# Varying a minibinder against ribosomal protein uL22

The binder covered a surface of large ribosomal subunit protein uL22, from Syntrophotalea carbinolica, formed by extended strands and a neighbouring helix. The strands offered exposed backbone, a tyrosine and many basic side chains, while the helix presented mostly small or polar ones.

Target sequence: MEAKAKLRYVRLSPRKTRLVVDMVRGKKVQEALNILRFSPQKAASIVYQLVGSAVANAEQKGVADVDRLFIESISVDQGPVLKRFMPRAQGRATRIRKPTSHITVVLNEK

Starting binder, 87 residues: QTPYDLAEAAALRYADEHDSPDFRADARKFFERLKRDMAHEHNNEPAQKNLQGINIANNIRDLAEDNGVTMSREEFDLLVRIAAQPQ

The predicted pose of the binder on its target:
Amino acid sequence: MEAKAKLRYVRLSPRKTRLVVDMVRGKKVQEALNILRFSPQKAASIVYQLVGSAVANAEQKGVADVDRLFIESISVDQGPVLKRFMPRAQGRATRIRKPTSHITVVLNEK
Amino acid sequence: QTPYDLAEAAALRYADEHDSPDFRADARKFFERLKRDMAHEHNNEPAQKNLQGINIANNIRDLAEDNGVTMSREEFDLLVRIAAQPQ
Repeated sequence: MEAKAKLRYVRLSPRKTRLVVDMVRGKKVQEALNILRFSPQKAASIVYQLVGSAVANAEQKGVADVDRLFIESISVDQGPVLKRFMPRAQGRATRIRKPTSHITVVLNEK
Repeated sequence: QTPYDLAEAAALRYADEHDSPDFRADARKFFERLKRDMAHEHNNEPAQKNLQGINIANNIRDLAEDNGVTMSREEFDLLVRIAAQPQ
């Protein structure tokens, strides 16, 4: 049984988000949730909630035992880079790039 | 109408109320891309919908700020609520 969850346009850089995602790829869901729960990175909170949502989707589909769920795949795709202007000296603005990420989680049973 | 059509309408209304055609153009472009990306998404799980709604509202607030528009707390919260509605 396969269950998915996605988030799009997350205001996190793909590079920083991949570091968090790499910590939990392939792990059992309970282990992954514990790792994420106690990780200090901003991305960890978001990934924690997304994995929780994927578990809820699995439960909706009738999975009997969450302990058999594992993260089959988890990926971070680059979303649009949002361009921002920051005021500087008189009449000038500096363009600041704000990257976004799309995060996809797939759970399955072992 | 999808929640994203309704959220677009709200954002365009905010741009009109703030007399900002540049914000309006940016918001329209954002929602065109968003709706294309979400065309085949049918997940109505409440926590995920709420997170997605917050992501959408954050992006619109950033676009507003880029165009000199400060969205009110009420405008932001309403946009989250609209965008998080199930399909």

The binder's helix 2 lay against target R8 and Y9, and the following loop reached the target helix around S53. Binder helix 3 ran along target residues A5 to R11 and on to L82 and K83. All structures and outcomes here were computed, with no affinity measurements behind them. Each variant was built on and compared with the current lead, initially the starting binder.

## F30L

F30L was expected to reduce affinity, so the starting binder remained the current lead. In helix 2, both phenylalanine and leucine rested against target Y9, but with leucine the binder shifted and its E45 lost a hydrogen bond to target S53. The aromatic ring may have seated the helix better against the tyrosine.

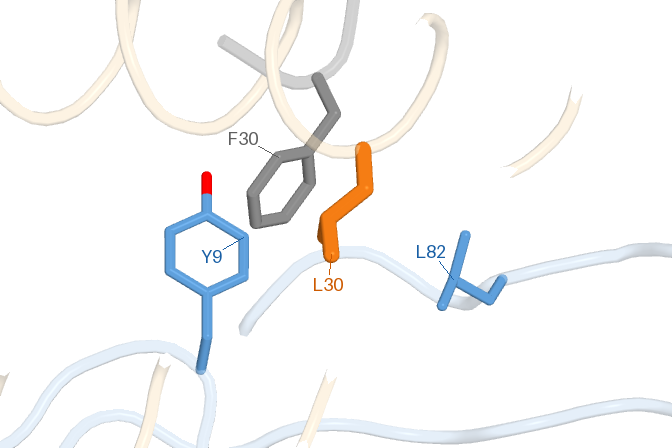
F30L beside target Y9 and L82, with the old side chain gray, the new one orange and target residues blue. Here and below, any dashes link polar atoms that lie close in one sampled model; the description keeps to bonds found in a majority of the models.

## D37Q/E41D/E45F

Predicted affinity fell with D37Q/E41D/E45F, and the variant was set aside. In the current lead, D37 in helix 2 hydrogen-bonded to target Y9, loop residue E41 formed salt bridges with target K6 and R8, and E45 hydrogen-bonded to target S53. The variant could not be placed reliably. Removing two negative charges near a basic surface may have hurt, as may the bulky ring in the loop.

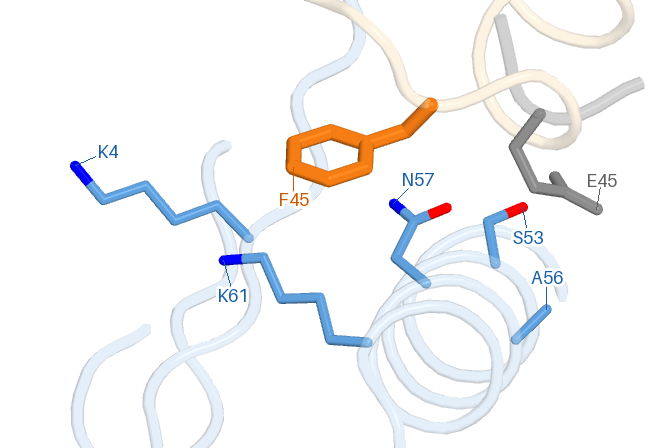
E45F with target S53, A56 and N57.

## L34V/N55A/N59V

L34V/N55A/N59V was expected to enhance affinity greatly and became the current lead. In helix 2, V34 kept leucine's contact with target Y9. In helix 3, N55 and N59 had hydrogen-bonded to the backbone of target R8 and Y9, respectively. Their replacements gave up those bonds: A55 sat against target V10, and V59 only grazed target Y9, R11, L82 and T100. Binder Q52 gained contact with target L7.

Burying an amide means stripping away its water, a cost that hydrogen bonds do not always repay. Small nonpolar side chains may therefore have fitted better against the strand, although no single change could be credited.

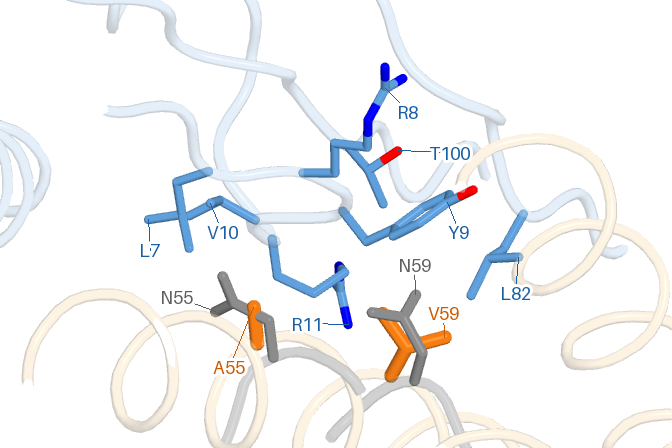
N55A and N59V along target L7 to R11, with L82 and T100.

## L63K

A large predicted loss of affinity followed L63K, which was not kept. Leucine in helix 3 had only brushed target L82. Lysine brought a positive charge near target R84 and K98, and the binder adopted a different pose, probably because of repulsion.

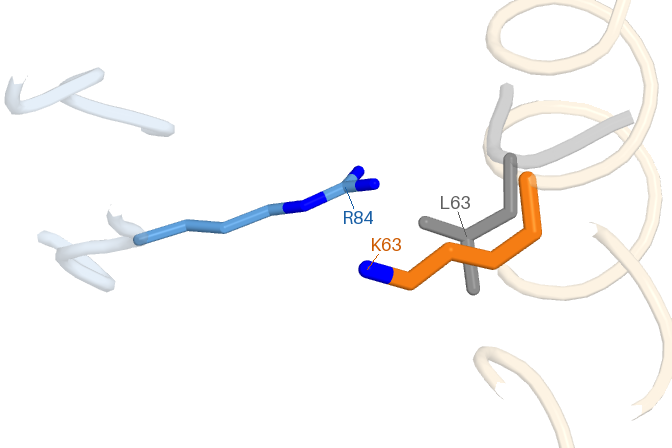
L63K and target R84, with the current lead superimposed on the variant.

## E41W

E41W left expected affinity about the same and was not adopted. The loop traded its salt bridge with target R8 for tryptophan contacts with target K4, A5 and K6. Binder D37 picked up a salt bridge to target R8, while binder D66 lost one to target R84. The gains and losses apparently balanced.

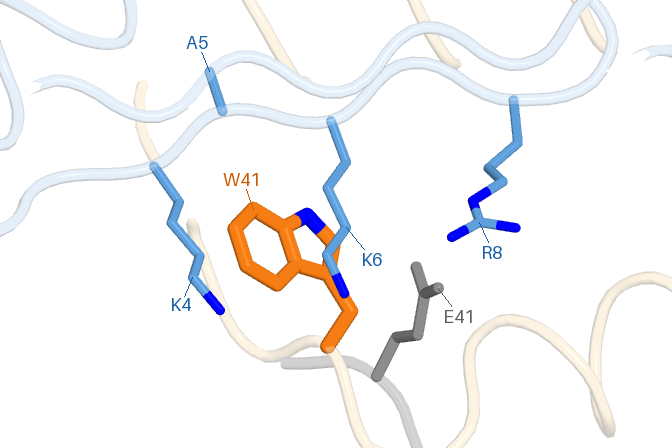
E41W with target K4, A5, K6 and R8.

## E32K/E41D/N44M

With E32K/E41D/N44M, predicted affinity hardly moved, and the current lead stayed. Position 32 in helix 2 and position 44 in the loop had no lasting contact with the target before or after. The shorter D41 still formed the salt bridge with target R8, suggesting that E41D was not the main liability in D37Q/E41D/E45F.

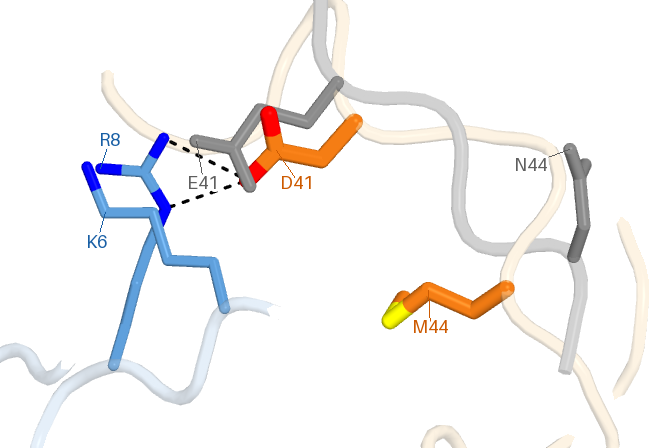
E41D and N44M with target K6 and R8.

## E45N/Q48K/Q52G

E45N/Q48K/Q52G was expected to reduce affinity sharply and was dropped. Binder E45 had hydrogen-bonded to target S53, while Q48 and Q52 in helix 3 bonded to the backbone of target K6 and R8. No dependable arrangement emerged for the variant. Glycine removed a bonding side chain and may have loosened the helix, while lysine added positive charge beside a basic strand.

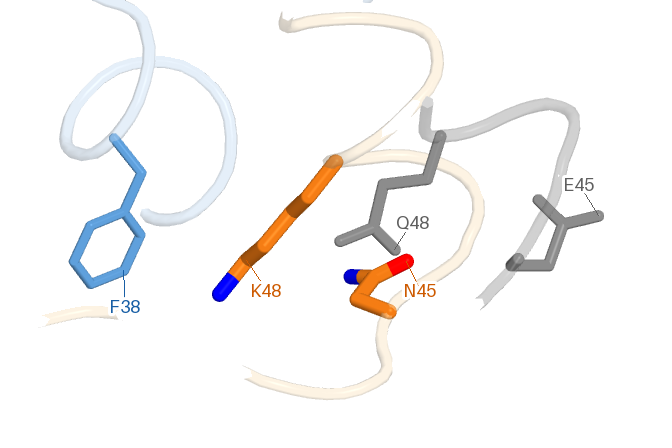
Q48K and E45N with target F38, the current lead overlaid on the variant.

## D37S/M38E/Q52S

Modelled affinity dropped steeply with D37S/M38E/Q52S, leaving the current lead in place. Binder D37 had hydrogen-bonded to target Y9, M38 had leaned on target R8, and Q52 had bonded to that arginine's backbone. The variant's position was uncertain. The serines may have been too short to preserve those bonds, and glutamate a poor substitute for methionine's nonpolar surface.

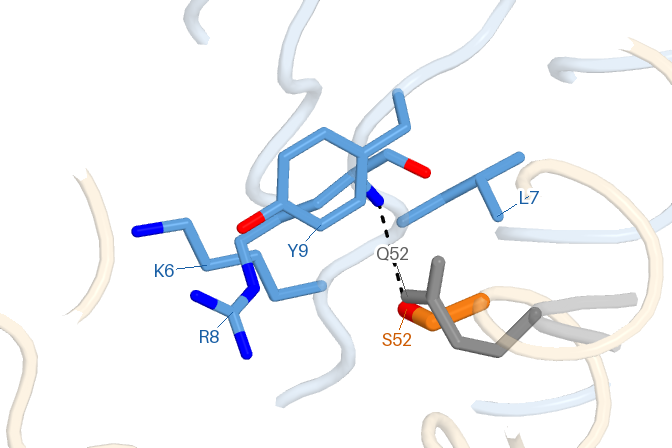
Q52S beside target K6, L7, R8 and Y9.

## D37F/A47Y/D66Q

D37F/A47Y/D66Q greatly reduced expected affinity and was not carried forward. It removed the carboxylates through which D37 bonded to target Y9 and D66, in helix 3, paired with target R84 and K98. It also put a large ring where A47 had just reached target S53. Lost polar contacts or crowding could have been responsible, but no trustworthy complex was available to distinguish them.

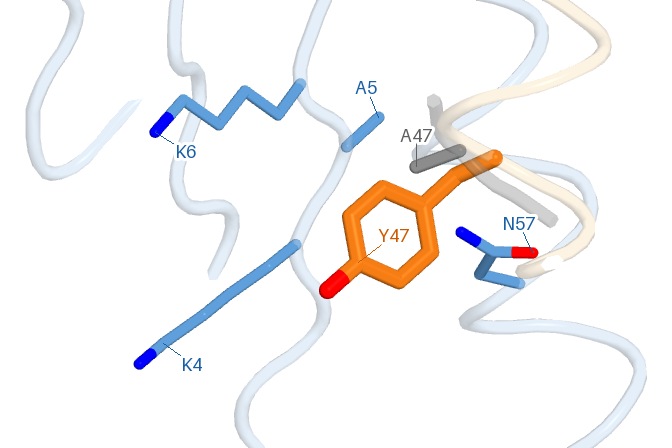
A47Y with target K4, A5, K6 and N57, the current lead overlaid on the variant.

## Q48E/K49R/R81L

No appreciable difference in affinity was predicted for Q48E/K49R/R81L, so the current lead stood. E48 kept the hydrogen bond to the backbone of target K6 and added bonds to target S53 and N57. Binder E45 and L51 lost some packing, perhaps offsetting this. Binder positions 49 in helix 3 and 81 in helix 4 made no persistent contact in either form.

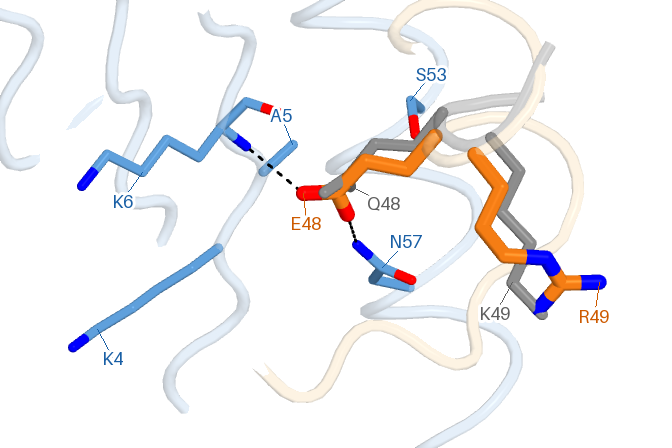
Q48E and K49R with target A5, K6, S53 and N57.

## N44M/E45N/Q48E

N44M/E45N/Q48E was expected to enhance affinity slightly and became the current lead. Where E45 had bonded to target S53, N45 hydrogen-bonded to that residue's backbone and to target N57. E48 also bonded to target N57 while still holding the backbone of target K6, and M44 made no steady contact.

N44M and Q48E had each appeared in neutral variants, so E45N or its pairing with E48 was a plausible source of the gain, though neither was isolated.

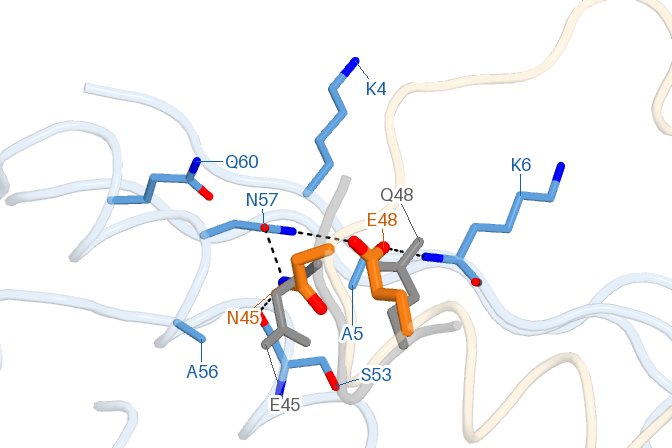
Q48E and E45N with target K6, S53, A56 and N57.

## L51F/V59D/D62W

For L51F/V59D/D62W, computed affinity was much lower, and the changes were discarded. Along helix 3, L51 had nestled against target L7, Q49 and L50, V59 had met target R11 and L82, and D62 had formed a salt bridge with target R11. The variant had no well-defined placement. Phenylalanine may have crowded leucine's niche, and aspartate at 59 may have been costly to bury despite the nearby arginine.

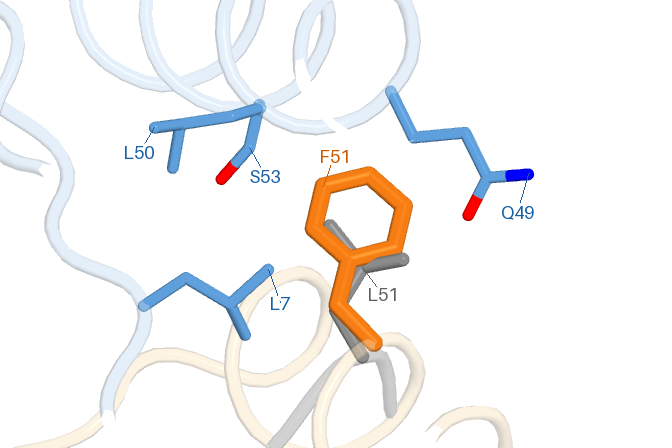
L51F among target L7, Q49, L50 and S53.

## F30M/M38E/Q52F

F30M/M38E/Q52F was expected to reduce affinity substantially, and the current lead was retained. Binder F30 had contacted target Y9, while M38 and Q52 had engaged target R8. The new contacts could not be established, but a phenylalanine side chain cannot reproduce glutamine's hydrogen bond to the target backbone. Glycine, serine and phenylalanine at binder position 52 had all accompanied large losses, always alongside other changes.

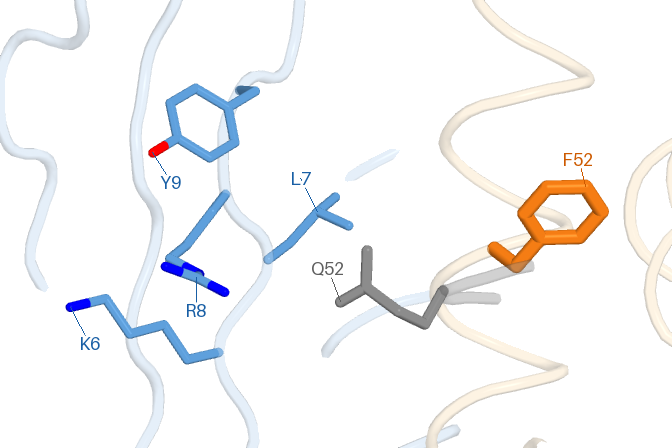
Q52F beside target K6, L7, R8 and Y9.

## A47L

A slight gain in predicted affinity made A47L the current lead. Near the start of helix 3, alanine had scarcely reached target S53, whereas leucine settled against it. With no other contact altered, the benefit probably came from covering a little more of the target helix.

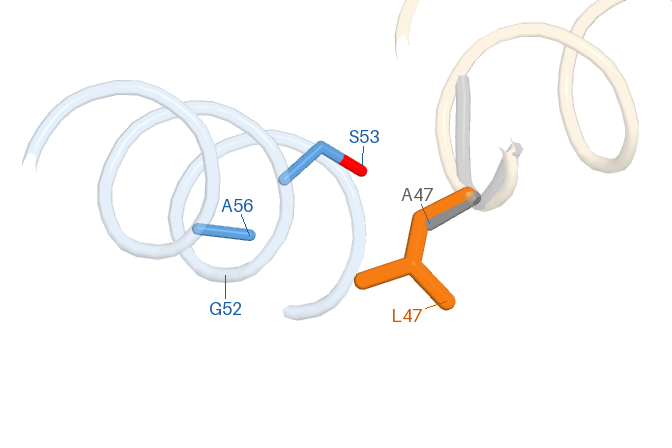
A47L with target G52, S53 and A56.

## F30W/R33Y/D37V

Expected affinity declined greatly with F30W/R33Y/D37V, which was not kept. In helix 2, W30 added target P80 and L82 to the existing contact with target Y9, and Y33 reached target Y9 as well as P80. V37 touched target R8 and Y9 but lost the hydrogen bonds D37 had made to both. The extra packing apparently could not replace those bonds, although the larger rings may have carried their own cost.

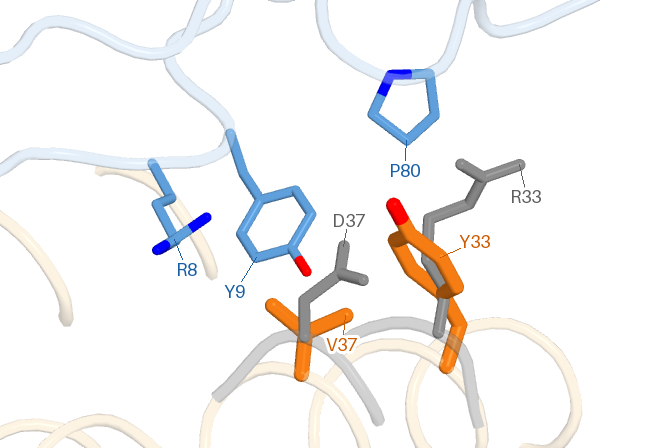
D37V and R33Y with target R8, Y9 and P80.

## V34I/D62Y/L63F

V34I/D62Y/L63F was expected to leave affinity essentially unchanged and did not replace the current lead. I34 still met target Y9. Y62 exchanged the salt bridge with target R11 for broader contact across target R11, L82, R84 and K98, and F63 lay against target L82. This aromatic packing may have compensated for that bridge and for another lost between binder D66 and target K98.

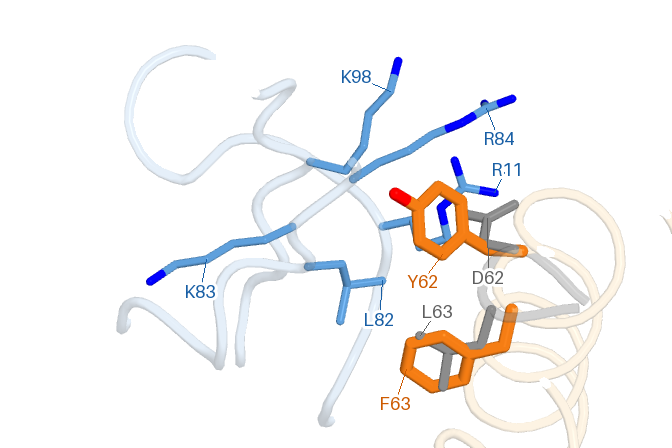
D62Y and L63F with target R11, L82, R84 and K98.

## E48Y

E48Y made little difference to modelled affinity and was not adopted. Tyrosine preserved the hydrogen bond to the backbone of target K6 and rested against that residue, but lost the bond to target N57. Binder N45 also lost its hydrogen bonds, while binder D26 gained a salt bridge with target R84. Glutamine, glutamate and tyrosine all reached the target K6 backbone, perhaps explaining why each was tolerated.

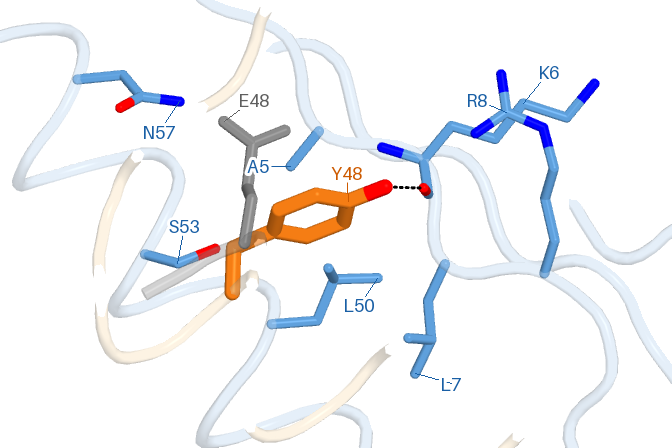
E48Y with target A5, K6, S53 and N57.

## N45F

N45F was expected to reduce affinity greatly and was set aside. Asparagine had tied the loop to target N57 and the backbone of target S53. Phenylalanine found no stable contact, and the binder took a different pose. This single change suggested that the site suited a polar side chain, consistent with the earlier loss in the variant containing E45F.

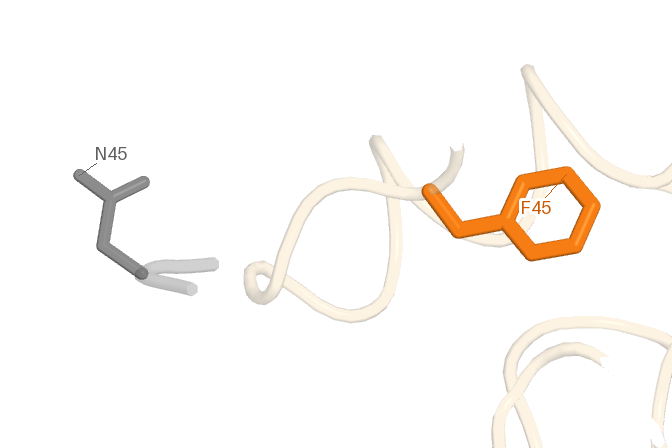
N45F, with the current lead superimposed on the variant.

## The final design and what the target favored

The best design was the A47L variant, carrying L34V/N44M/E45N/A47L/Q48E/N55A/N59V relative to the start. Its interface was modelled with confidence, and its expected affinity was far higher than the starting binder's.

Final sequence: QTPYDLAEAAALRYADEHDSPDFRADARKFFERVKRDMAHEHNMNPLEKNLQGIAIANVIRDLAEDNGVTMSREEFDLLVRIAAQPQ

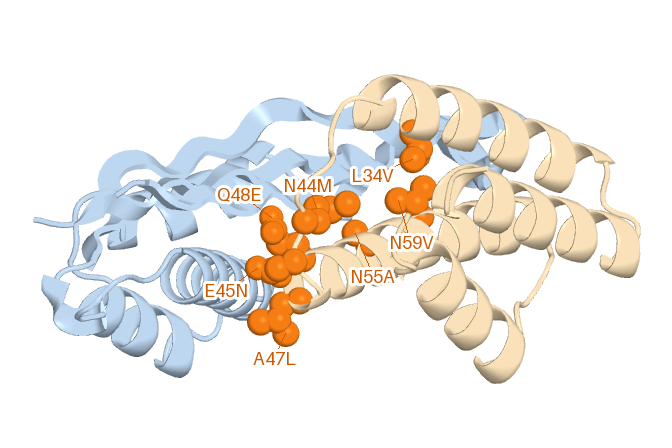
The final complex, with the target pale blue, the binder pale orange and side chains that differ from the start as orange spheres.

The predictions favored a binder that held the target strand from K6 to Y9 through hydrogen bonds from D37, Q52 and position 48, with F30, V34, M38 and L51 packing around them. The largest gain came with small nonpolar residues at binder positions 34, 55 and 59 together. Against the target helix, the preference was for a polar residue at binder position 45 and, modestly, leucine at 47. Binder E41, D62 and D66 complemented the target's basic side chains, although aromatic replacements at 41 and 62 were tolerated.

The clearest things to avoid in the binder were lysine at 63, phenylalanine at 45 and, less severely, leucine at 30. The predictions also disfavored every variant that replaced D37, M38 or Q52, though that evidence came only from combined changes.